# Mutating a minibinder against a macroH2A-like putative phosphatase

The starting design is a helical minibinder of 88 residues. Its target is a putative phosphatase from Thermotogae that resembles the C-terminal domain of histone macroH2A1.

Target sequence: MGTFETIGSVKVGDVEIRFIVGDITKLDVDAIVNAANSYLQHGGGVAGAISRAGGPEIQKESDEYVRKNGPVPPGGVAVTGAGNLKAKYIIHTVGPIGDKEGNDEIMKKAFENIFSKADELAINSVAIPFVGTGIFGYPLENFIKVCVDETLKFFSNYKGPIKLVVFCDIDSSKVRKLLHSFENSSEHLKQR

Starting binder sequence: MTEEEAMEFFDELLEKVLEGKPITIDDARRFRRLINEVDDDAELGPDDLGDILALLLALQDGQLTVEEFKERVKKHIEKVKEEKRENR

Here is the predicted structure of the unmutated complex.
Amino acid sequence: MGTFETIGSVKVGDVEIRFIVGDITKLDVDAIVNAANSYLQHGGGVAGAISRAGGPEIQKESDEYVRKNGPVPPGGVAVTGAGNLKAKYIIHTVGPIGDKEGNDEIMKKAFENIFSKADELAINSVAIPFVGTGIFGYPLENFIKVCVDETLKFFSNYKGPIKLVVFCDIDSSKVRKLLHSFENSSEHLKQR
Amino acid sequence: MTEEEAMEFFDELLEKVLEGKPITIDDARRFRRLINEVDDDAELGPDDLGDILALLLALQDGQLTVEEFKERVKKHIEKVKEEKRENR
Repeated sequence: MGTFETIGSVKVGDVEIRFIVGDITKLDVDAIVNAANSYLQHGGGVAGAISRAGGPEIQKESDEYVRKNGPVPPGGVAVTGAGNLKAKYIIHTVGPIGDKEGNDEIMKKAFENIFSKADELAINSVAIPFVGTGIFGYPLENFIKVCVDETLKFFSNYKGPIKLVVFCDIDSSKVRKLLHSFENSSEHLKQR
Repeated sequence: MTEEEAMEFFDELLEKVLEGKPITIDDARRFRRLINEVDDDAELGPDDLGDILALLLALQDGQLTVEEFKERVKKHIEKVKEEKRENR
């Protein structure tokens, strides 16, 4: 088994939305999103994987960010370099925790900030993990709903430099569910 | 050995949070470094302990109540131990 497998794609406006099962740290994209905690102390899950694969500079820059700016609020983002990863940037975002009122709004803000930051950085491609759906317990169905809605909203009339958004997870069932939700929402095929 | 050191320090940090005292950035860095020294084959490996660090910081930030934190940590540890048993 290789490091990743593309299982499908859809188009939103001029932007390809690609669905990959595998290790996000191996992707050749301009920016990788990290599922971070507010203090950017990268220890487990995707954050741990990014820190270990990218080397010490990611954590060093993360520490400096927090020292200067304080912790990243839920829904917020912070940018560091990507160390030894193929990407140019890591966009660290803090997602919702659990199944609580207001958490979908936090996830909405996270996507808005991820996409806006990627656009601001003038990158062509960004890979995004399933933020909050691991140890933090944000329900997968909520993640999928918000993800589809925010991606369609941002990119339907988008004219900037982003051409590729990748959604990536090691768990193939999560990625397949998201792909299927995008396919249904884009109204591309009603009789499959 | 290193797993025991990491868990002892976790207990110290947890006490600070439960007493209403802040976890400093240096505290979090030390925990992260201890976690990174834990053997991959330990009962709680680096990724498992990294998840506990993330929950602890969420508690510090008020994103979790103490009750929610305890339940999530307990559930996480039980899941990790169950997975280890299934892999023997």

The binder's second helix lies against target Gln41, Gln59 and Asp63. Its third helix spans the target loops bearing Asn37, Tyr39, Ile135 and Phe136, while the next loop and fourth helix reach target Ile97, Lys100 and Ile135. All structures and outcomes here come from calculation, and none from experiment.

Every mutation is in the binder and is made on the running best, initially the starting design.

## Design 1: Ala54Ser and Gln63Arg

Q: Ala54 rests on target Phe136. Gln63 lies against target Pro74 and Ile97, its backbone hydrogen-bonded to Lys100. What do serine and arginine do here?

A: The pair outperforms the start in silico and becomes the running best. Those contacts persist, while Ser54 adds a hydrogen bond to target Asn37 and Arg63 one to the Gly95 backbone. Either could outweigh binder Asp61's lost bond to target Ser38.

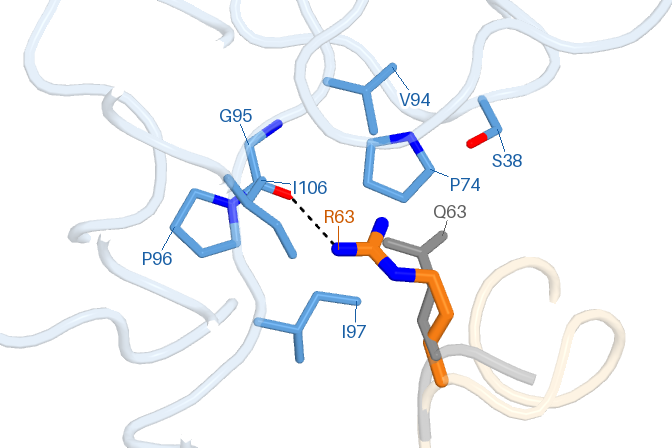
Gln63Arg near target Pro74, Gly95 and Ile97, with the old side chain gray, the new one orange and target residues blue. In every panel, a dashed line is a polar contact in that particular model; a bond that most other predictions lack is treated as absent in the text.

## Design 2: Arg32Ile and Gly50Ala

Q: Arg32 hydrogen-bonds to target Gln41, touches Gln59 and forms a salt bridge with Asp63. Gly50 grazes target Gly43 and Gly44. How do two nonpolar replacements fare?

A: They are strongly disfavored by the calculation, which finds no reliable binding arrangement. Isoleucine cannot make arginine's polar bonds, and alanine may crowd the glycine loop, so either could be responsible.

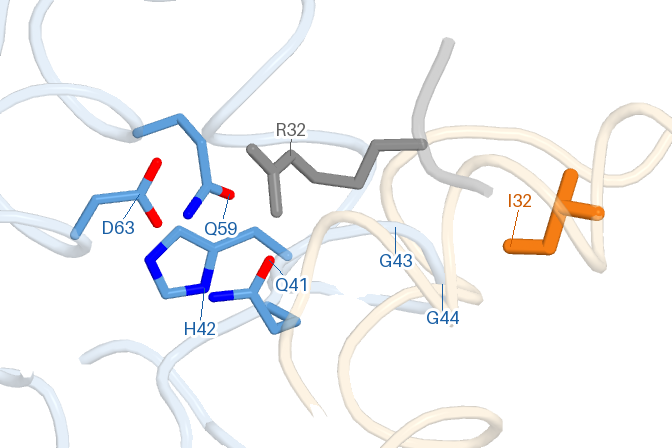
Arg32Ile, overlaid on the earlier design's pose, near target Gln41, Gln59 and Asp63.

## Design 3: Leu57Tyr and Ala58Leu

Q: Leu57 nestles against target Tyr39 and Gln41, and Ala58 just reaches Ile97. What happens when both grow?

A: Predicted affinity is far lower, and the binder's placement becomes uncertain. The added bulk may keep the third helix from seating.

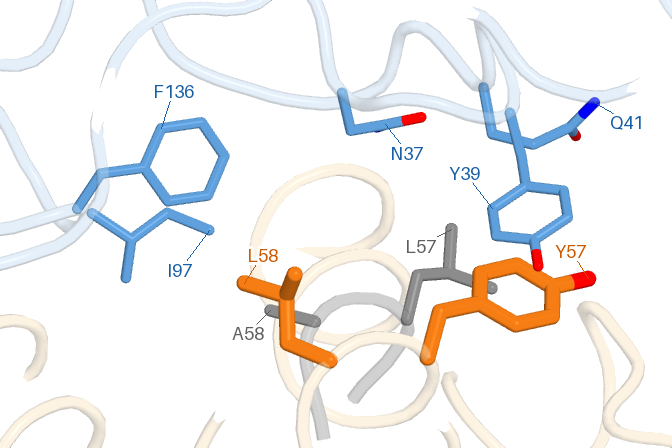
Leu57Tyr and Ala58Leu with target Asn37, Tyr39, Gln41, Ile97 and Phe136.

## Design 4: Gly50Gln

Q: Gly50 sits at the edge of target Gly43 and Gly44. What does glutamine alone do?

A: It is predicted to be severely damaging, leaving no dependable pose. Both substitutions tried here add a side chain, which suggests the helix passes too close to the target backbone to hold one.

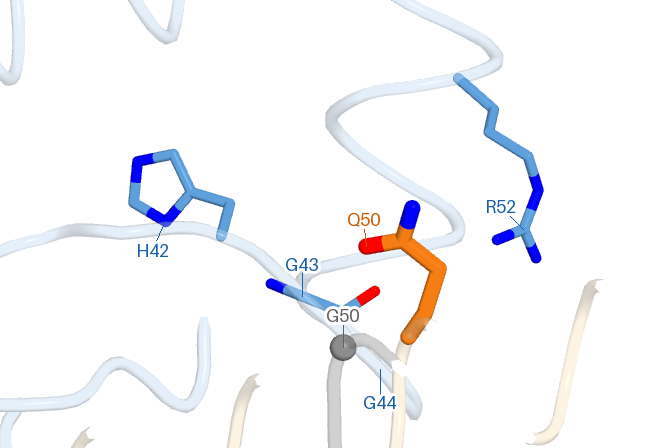
Gly50Gln beside target Gly43, Gly44 and Arg52.

## Design 5: Leu57Ile

Q: Leu57 contacts target Tyr39 and Gln41. Does rearranging the same atoms matter?

A: The mutation is predicted to be advantageous and is carried forward. Ile57 also reaches target Asn37, and binder Asp61 regains its bond to Ser38, although hydrogen bonds to target Tyr39 and binder Ala28's contact with Gln41 disappear. Branching nearer the backbone probably fits this loop better without adding volume.

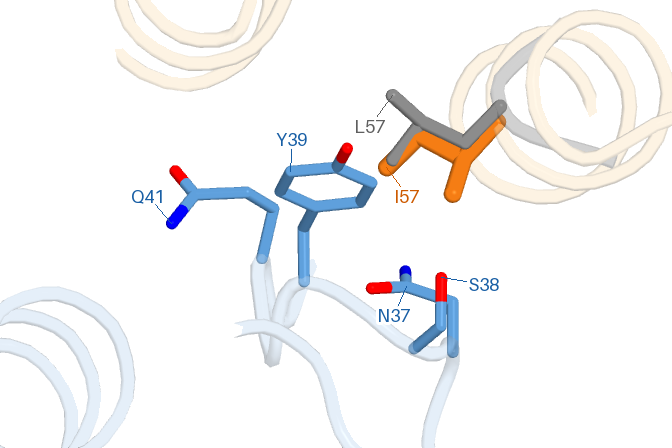
Leu57Ile among target Asn37, Ser38, Tyr39 and Gln41.

## Design 6: Ile25Leu and Arg29Ile

Q: Ile25 touches target Tyr39 and Gln41, and Arg29 forms a salt bridge with Asp63. What follows from leucine and isoleucine?

A: This is a better predicted binder and the new running best. Leu25 meets target Tyr39, Val66 and Arg67, while Ile29 leans on Asp63. Binder Asp26 gains a salt bridge with target Arg67, and binder Ala28 and the Ile23 backbone engage Tyr39. Broader packing plausibly repays the lost charge pair, though neither mutation is tested alone.

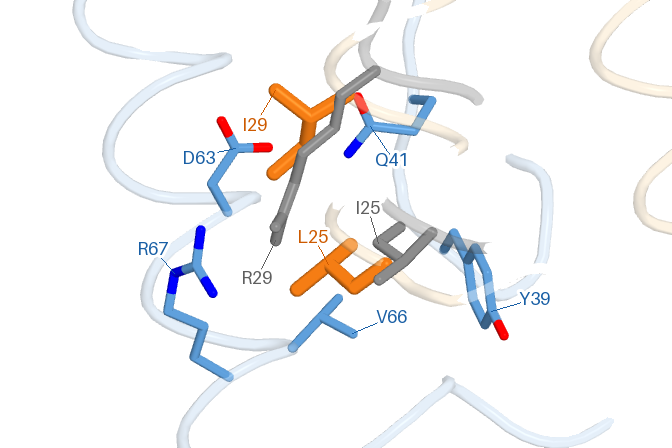
Ile25Leu and Arg29Ile facing target Tyr39, Asp63, Val66 and Arg67.

## Design 7: Ala28Leu and Leu55Tyr

Q: Ala28 touches target Tyr39, and Leu55 covers Ile135 and Phe136. How do larger residues compare?

A: Predicted affinity is about the same, so the running best stays. Both keep their partners, and Tyr55 hydrogen-bonds to the target Ile135 backbone. However, binder Ile23, Leu25 and Gln60 lose hold of target Tyr39, perhaps cancelling any gain.

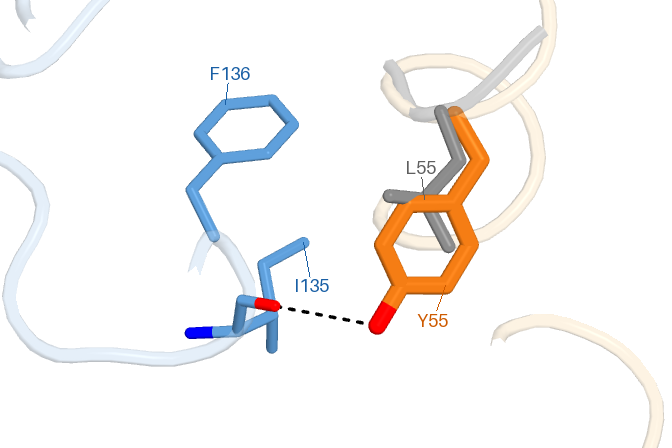
Leu55Tyr beside target Ile135 and Phe136.

## Design 8: Ala28Leu and Leu53Gly

Q: Ala28 rests against target Tyr39, while Leu53 only brushes Gln41. What if the first grows and the second shrinks?

A: The design underperforms badly in silico. Leu28 still meets Tyr39, Gly53 makes no lasting contact, and binder Arg32 loses its salt bridge to target Asp63. Since design 7 accepts Leu28, suspicion falls on the glycine, which may loosen the helix and the binder's core.

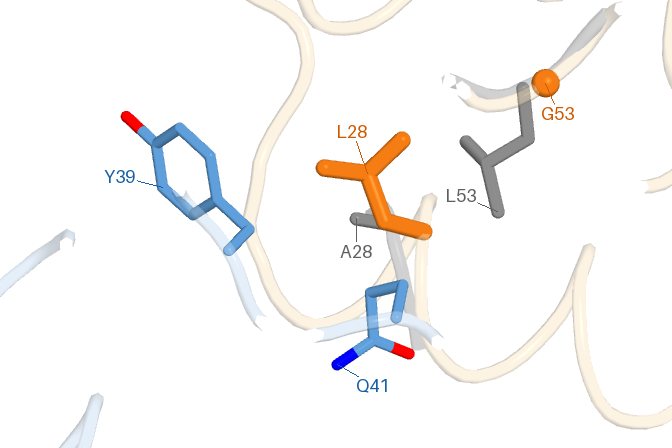
Ala28Leu and Leu53Gly near target Tyr39 and Gln41.

## Design 9: Met1Ser and Leu55Tyr

Q: Met1 has no stable target contact, and Leu55 lies on target Ile135 and Phe136. How does this pairing fare?

A: It is a much poorer predicted binder. Ser1 remains uninvolved, but the binder shifts: Tyr55 trades target Ile135 for Ile97, and Leu25 leaves Tyr39, Val66 and Arg67. Losing that patch may be the cost, but the contacts do not explain why design 7 accommodates the same tyrosine.

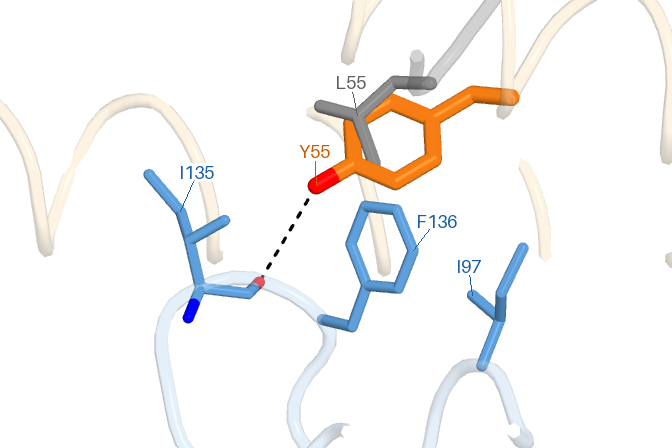
Leu55Tyr with target Ile97, Ile135 and Phe136.

## Design 10: Ala28Leu and His76Tyr

Q: Ala28 contacts target Tyr39, and His76 contacts Ile135. What do leucine and tyrosine change?

A: They are predicted to be tolerated, without displacing the running best. Each keeps its partner, so the extra bulk seems to add little. As in design 7, binder Ile23, Leu25 and Gln60 release target Tyr39.

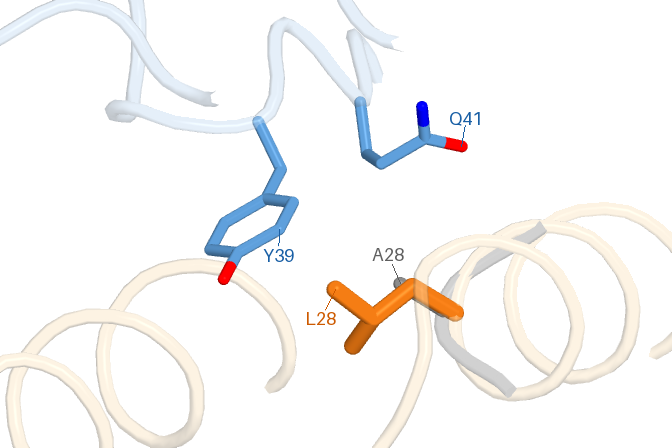
Ala28Leu near target Tyr39 and Gln41.

## Design 11: Met1Ser and Ile35Lys

Q: Neither Met1 nor Ile35 touches the target consistently. What is the effect of making both polar?

A: The calculation rates the design about level, and it is not kept. Lys35 merely skims target His42, and Ser1 stays clear. Ser1 is thus acceptable here, making design 9 hard to blame on either mutation alone.

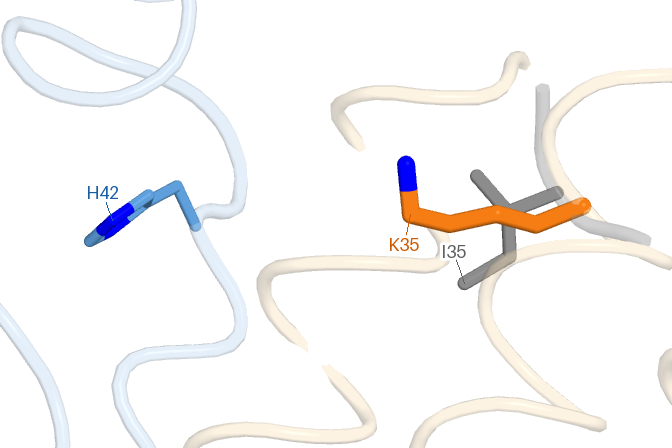
Ile35Lys beside target His42.

## Design 12: Arg33Asn

Q: Arg33, next to Arg32, has no steady target partner. Does its charge matter?

A: Predicted affinity is essentially unchanged, and the running best stands. Asn33 finds no partner either, consistent with a position outside the interface.

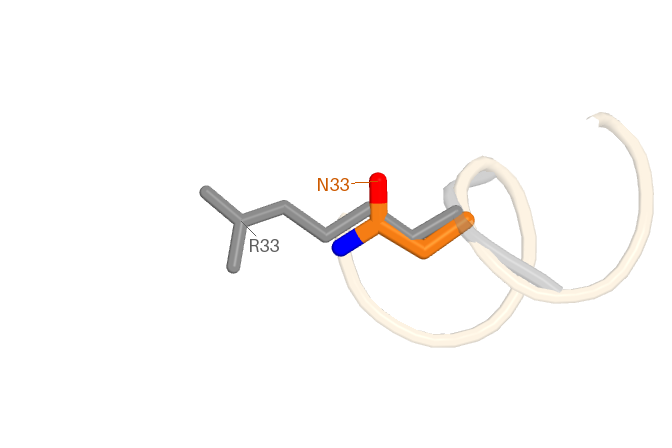
Arg33Asn, with no target residue near enough to be drawn.

## Design 13: Gln60Asn and Arg63Gln

Q: Gln60 hydrogen-bonds to target Tyr39. Arg63 lies along target Pro74 and Ile97 and bonds to the Gly95 backbone and, through its own backbone, to Lys100. What does shortening both do?

A: The pair is neutral in silico and is set aside. Asn60 hardly reaches Tyr39, and Gln63 loses only the Gly95 bond. Both lost bonds appear dispensable, hinting that Ser54 mattered more in design 1.

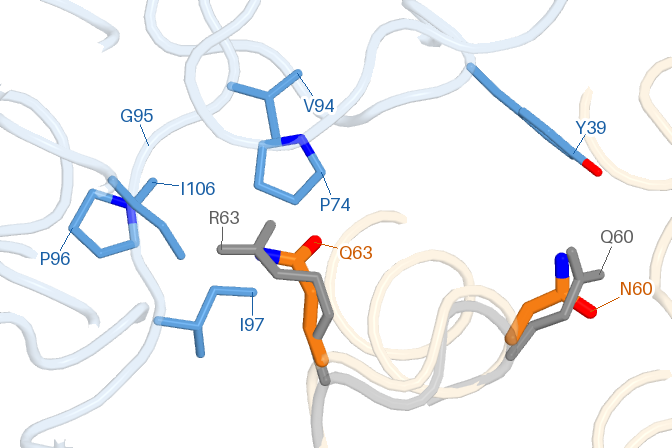
Arg63Gln and Gln60Asn with target Tyr39, Pro74, Gly95 and Ile97.

## Design 14: Ile29Glu and Arg63Trp

Q: Ile29 leans on target Asp63, while binder Arg63 engages target Pro74, Gly95, Ile97 and Lys100. How do an acid and an aromatic ring compare?

A: They are heavily disfavored by the calculation. Glu29 forms a salt bridge with target Arg67 but brings negative charge close to Asp63. Trp63 swaps the Gly95 bond for contact with Ile106, and binder Leu55 leaves target Phe136. Repulsion, bulk or both could be at fault.

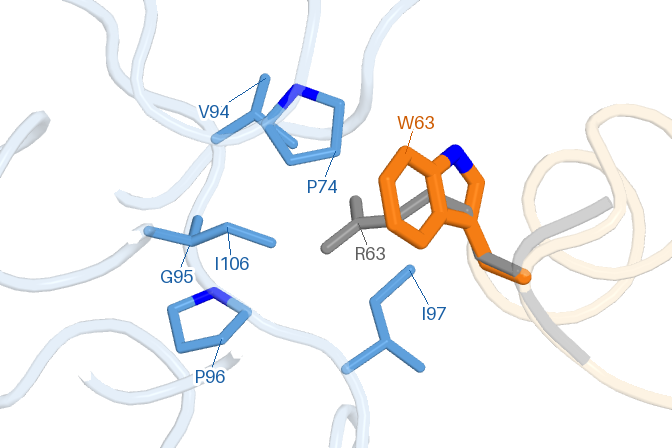
Arg63Trp near target Pro74, Gly95, Ile97 and Ile106.

## Design 15: Ile23Arg and Arg72Lys

Q: The Ile23 backbone hydrogen-bonds to target Tyr39, and Arg72 bonds to the backbones of Ile135 and Phe136. What do these basic replacements do?

A: They are predicted to be very damaging. Arg23 scarcely contacts Tyr39, and Lys72 holds only Phe136, perhaps because its amine cannot bridge sites as arginine's broader tip does. Binder Arg32 also exchanges its bonds to target Gln41 and Asp63 for His42 and Gln59, so the cause may be shared.

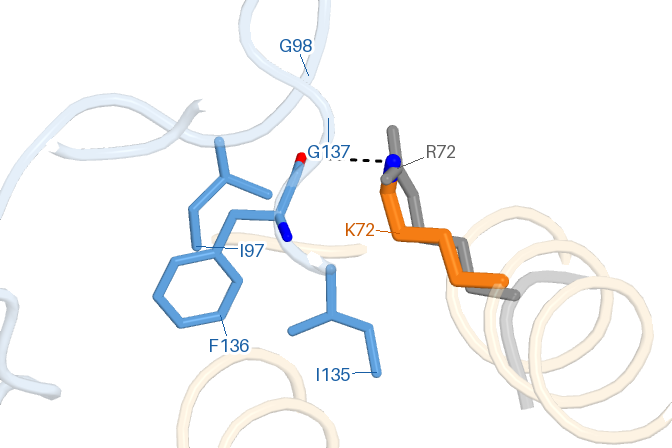
Arg72Lys beside target Ile135, Phe136 and Gly137.

## Design 16: Arg32Ser and Asp61Gln

Q: Arg32 engages target Gln41, Gln59 and Asp63, and Asp61 hydrogen-bonds to Ser38. What happens with uncharged polar residues?

A: Predicted affinity is lower, and the running best remains. Gln61 keeps the Ser38 bond, whereas Ser32 retains only the bond to Gln41. Losing arginine's reach and salt bridge is the likelier cause, though it is not isolated.

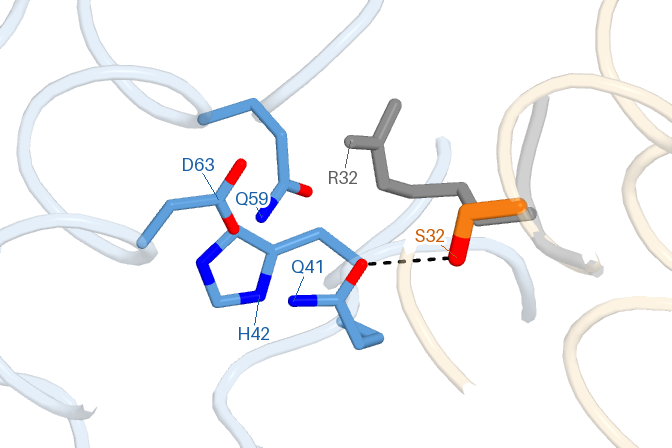
Arg32Ser near target Gln41, Gln59 and Asp63.

## What this target wants from a binder

The overall best is design 6, carrying Ile25Leu, Arg29Ile, Ala54Ser, Leu57Ile and Gln63Arg. It far outperforms the start in silico, with a confidently modelled interface.

Final binder sequence: MTEEEAMEFFDELLEKVLEGKPITLDDAIRFRRLINEVDDDAELGPDDLGDILSLLIALQDGRLTVEEFKERVKKHIEKVKEEKRENR

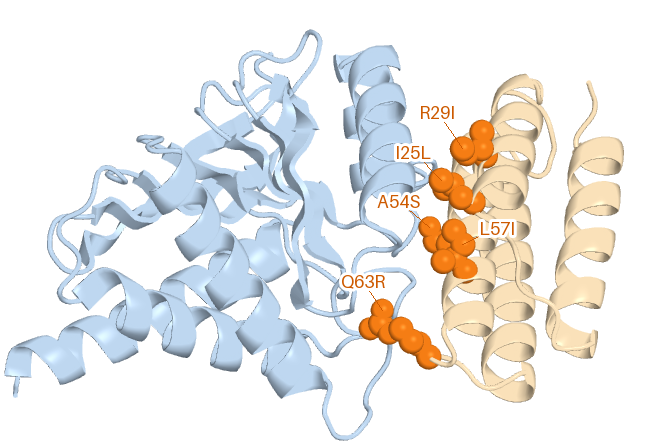
The final complex, with the target pale blue, the binder pale orange and side chains that differ from the start as orange spheres.

The predictions favor medium-sized aliphatic residues on the binder: Leu25 against target Tyr39, Val66 and Arg67, Ile29 beside Asp63, Ile57 against Asn37 and Tyr39, and Leu55 over Ile135 and Phe136. They favor keeping Gly50 beside the target's glycine loop, and probably Leu53 for internal support.

The preferred polar anchors are binder Arg32 at target Gln41 and Asp63, the small Ser54 at Asn37, and Arg72 at the Ile135 and Phe136 backbones. Binder Asp26, Asp47 and Glu68 complement target Arg67, Arg52 and Lys100. Binder position 63 accepts arginine or glutamine along target Pro74 and Ile97.

The calculations argue most directly against adding a side chain at binder position 50. From paired mutations, they also caution against bulk at 57 and 58, glycine at 53, an acid at 29, tryptophan at 63, arginine at 23, and replacing Arg32 or Arg72.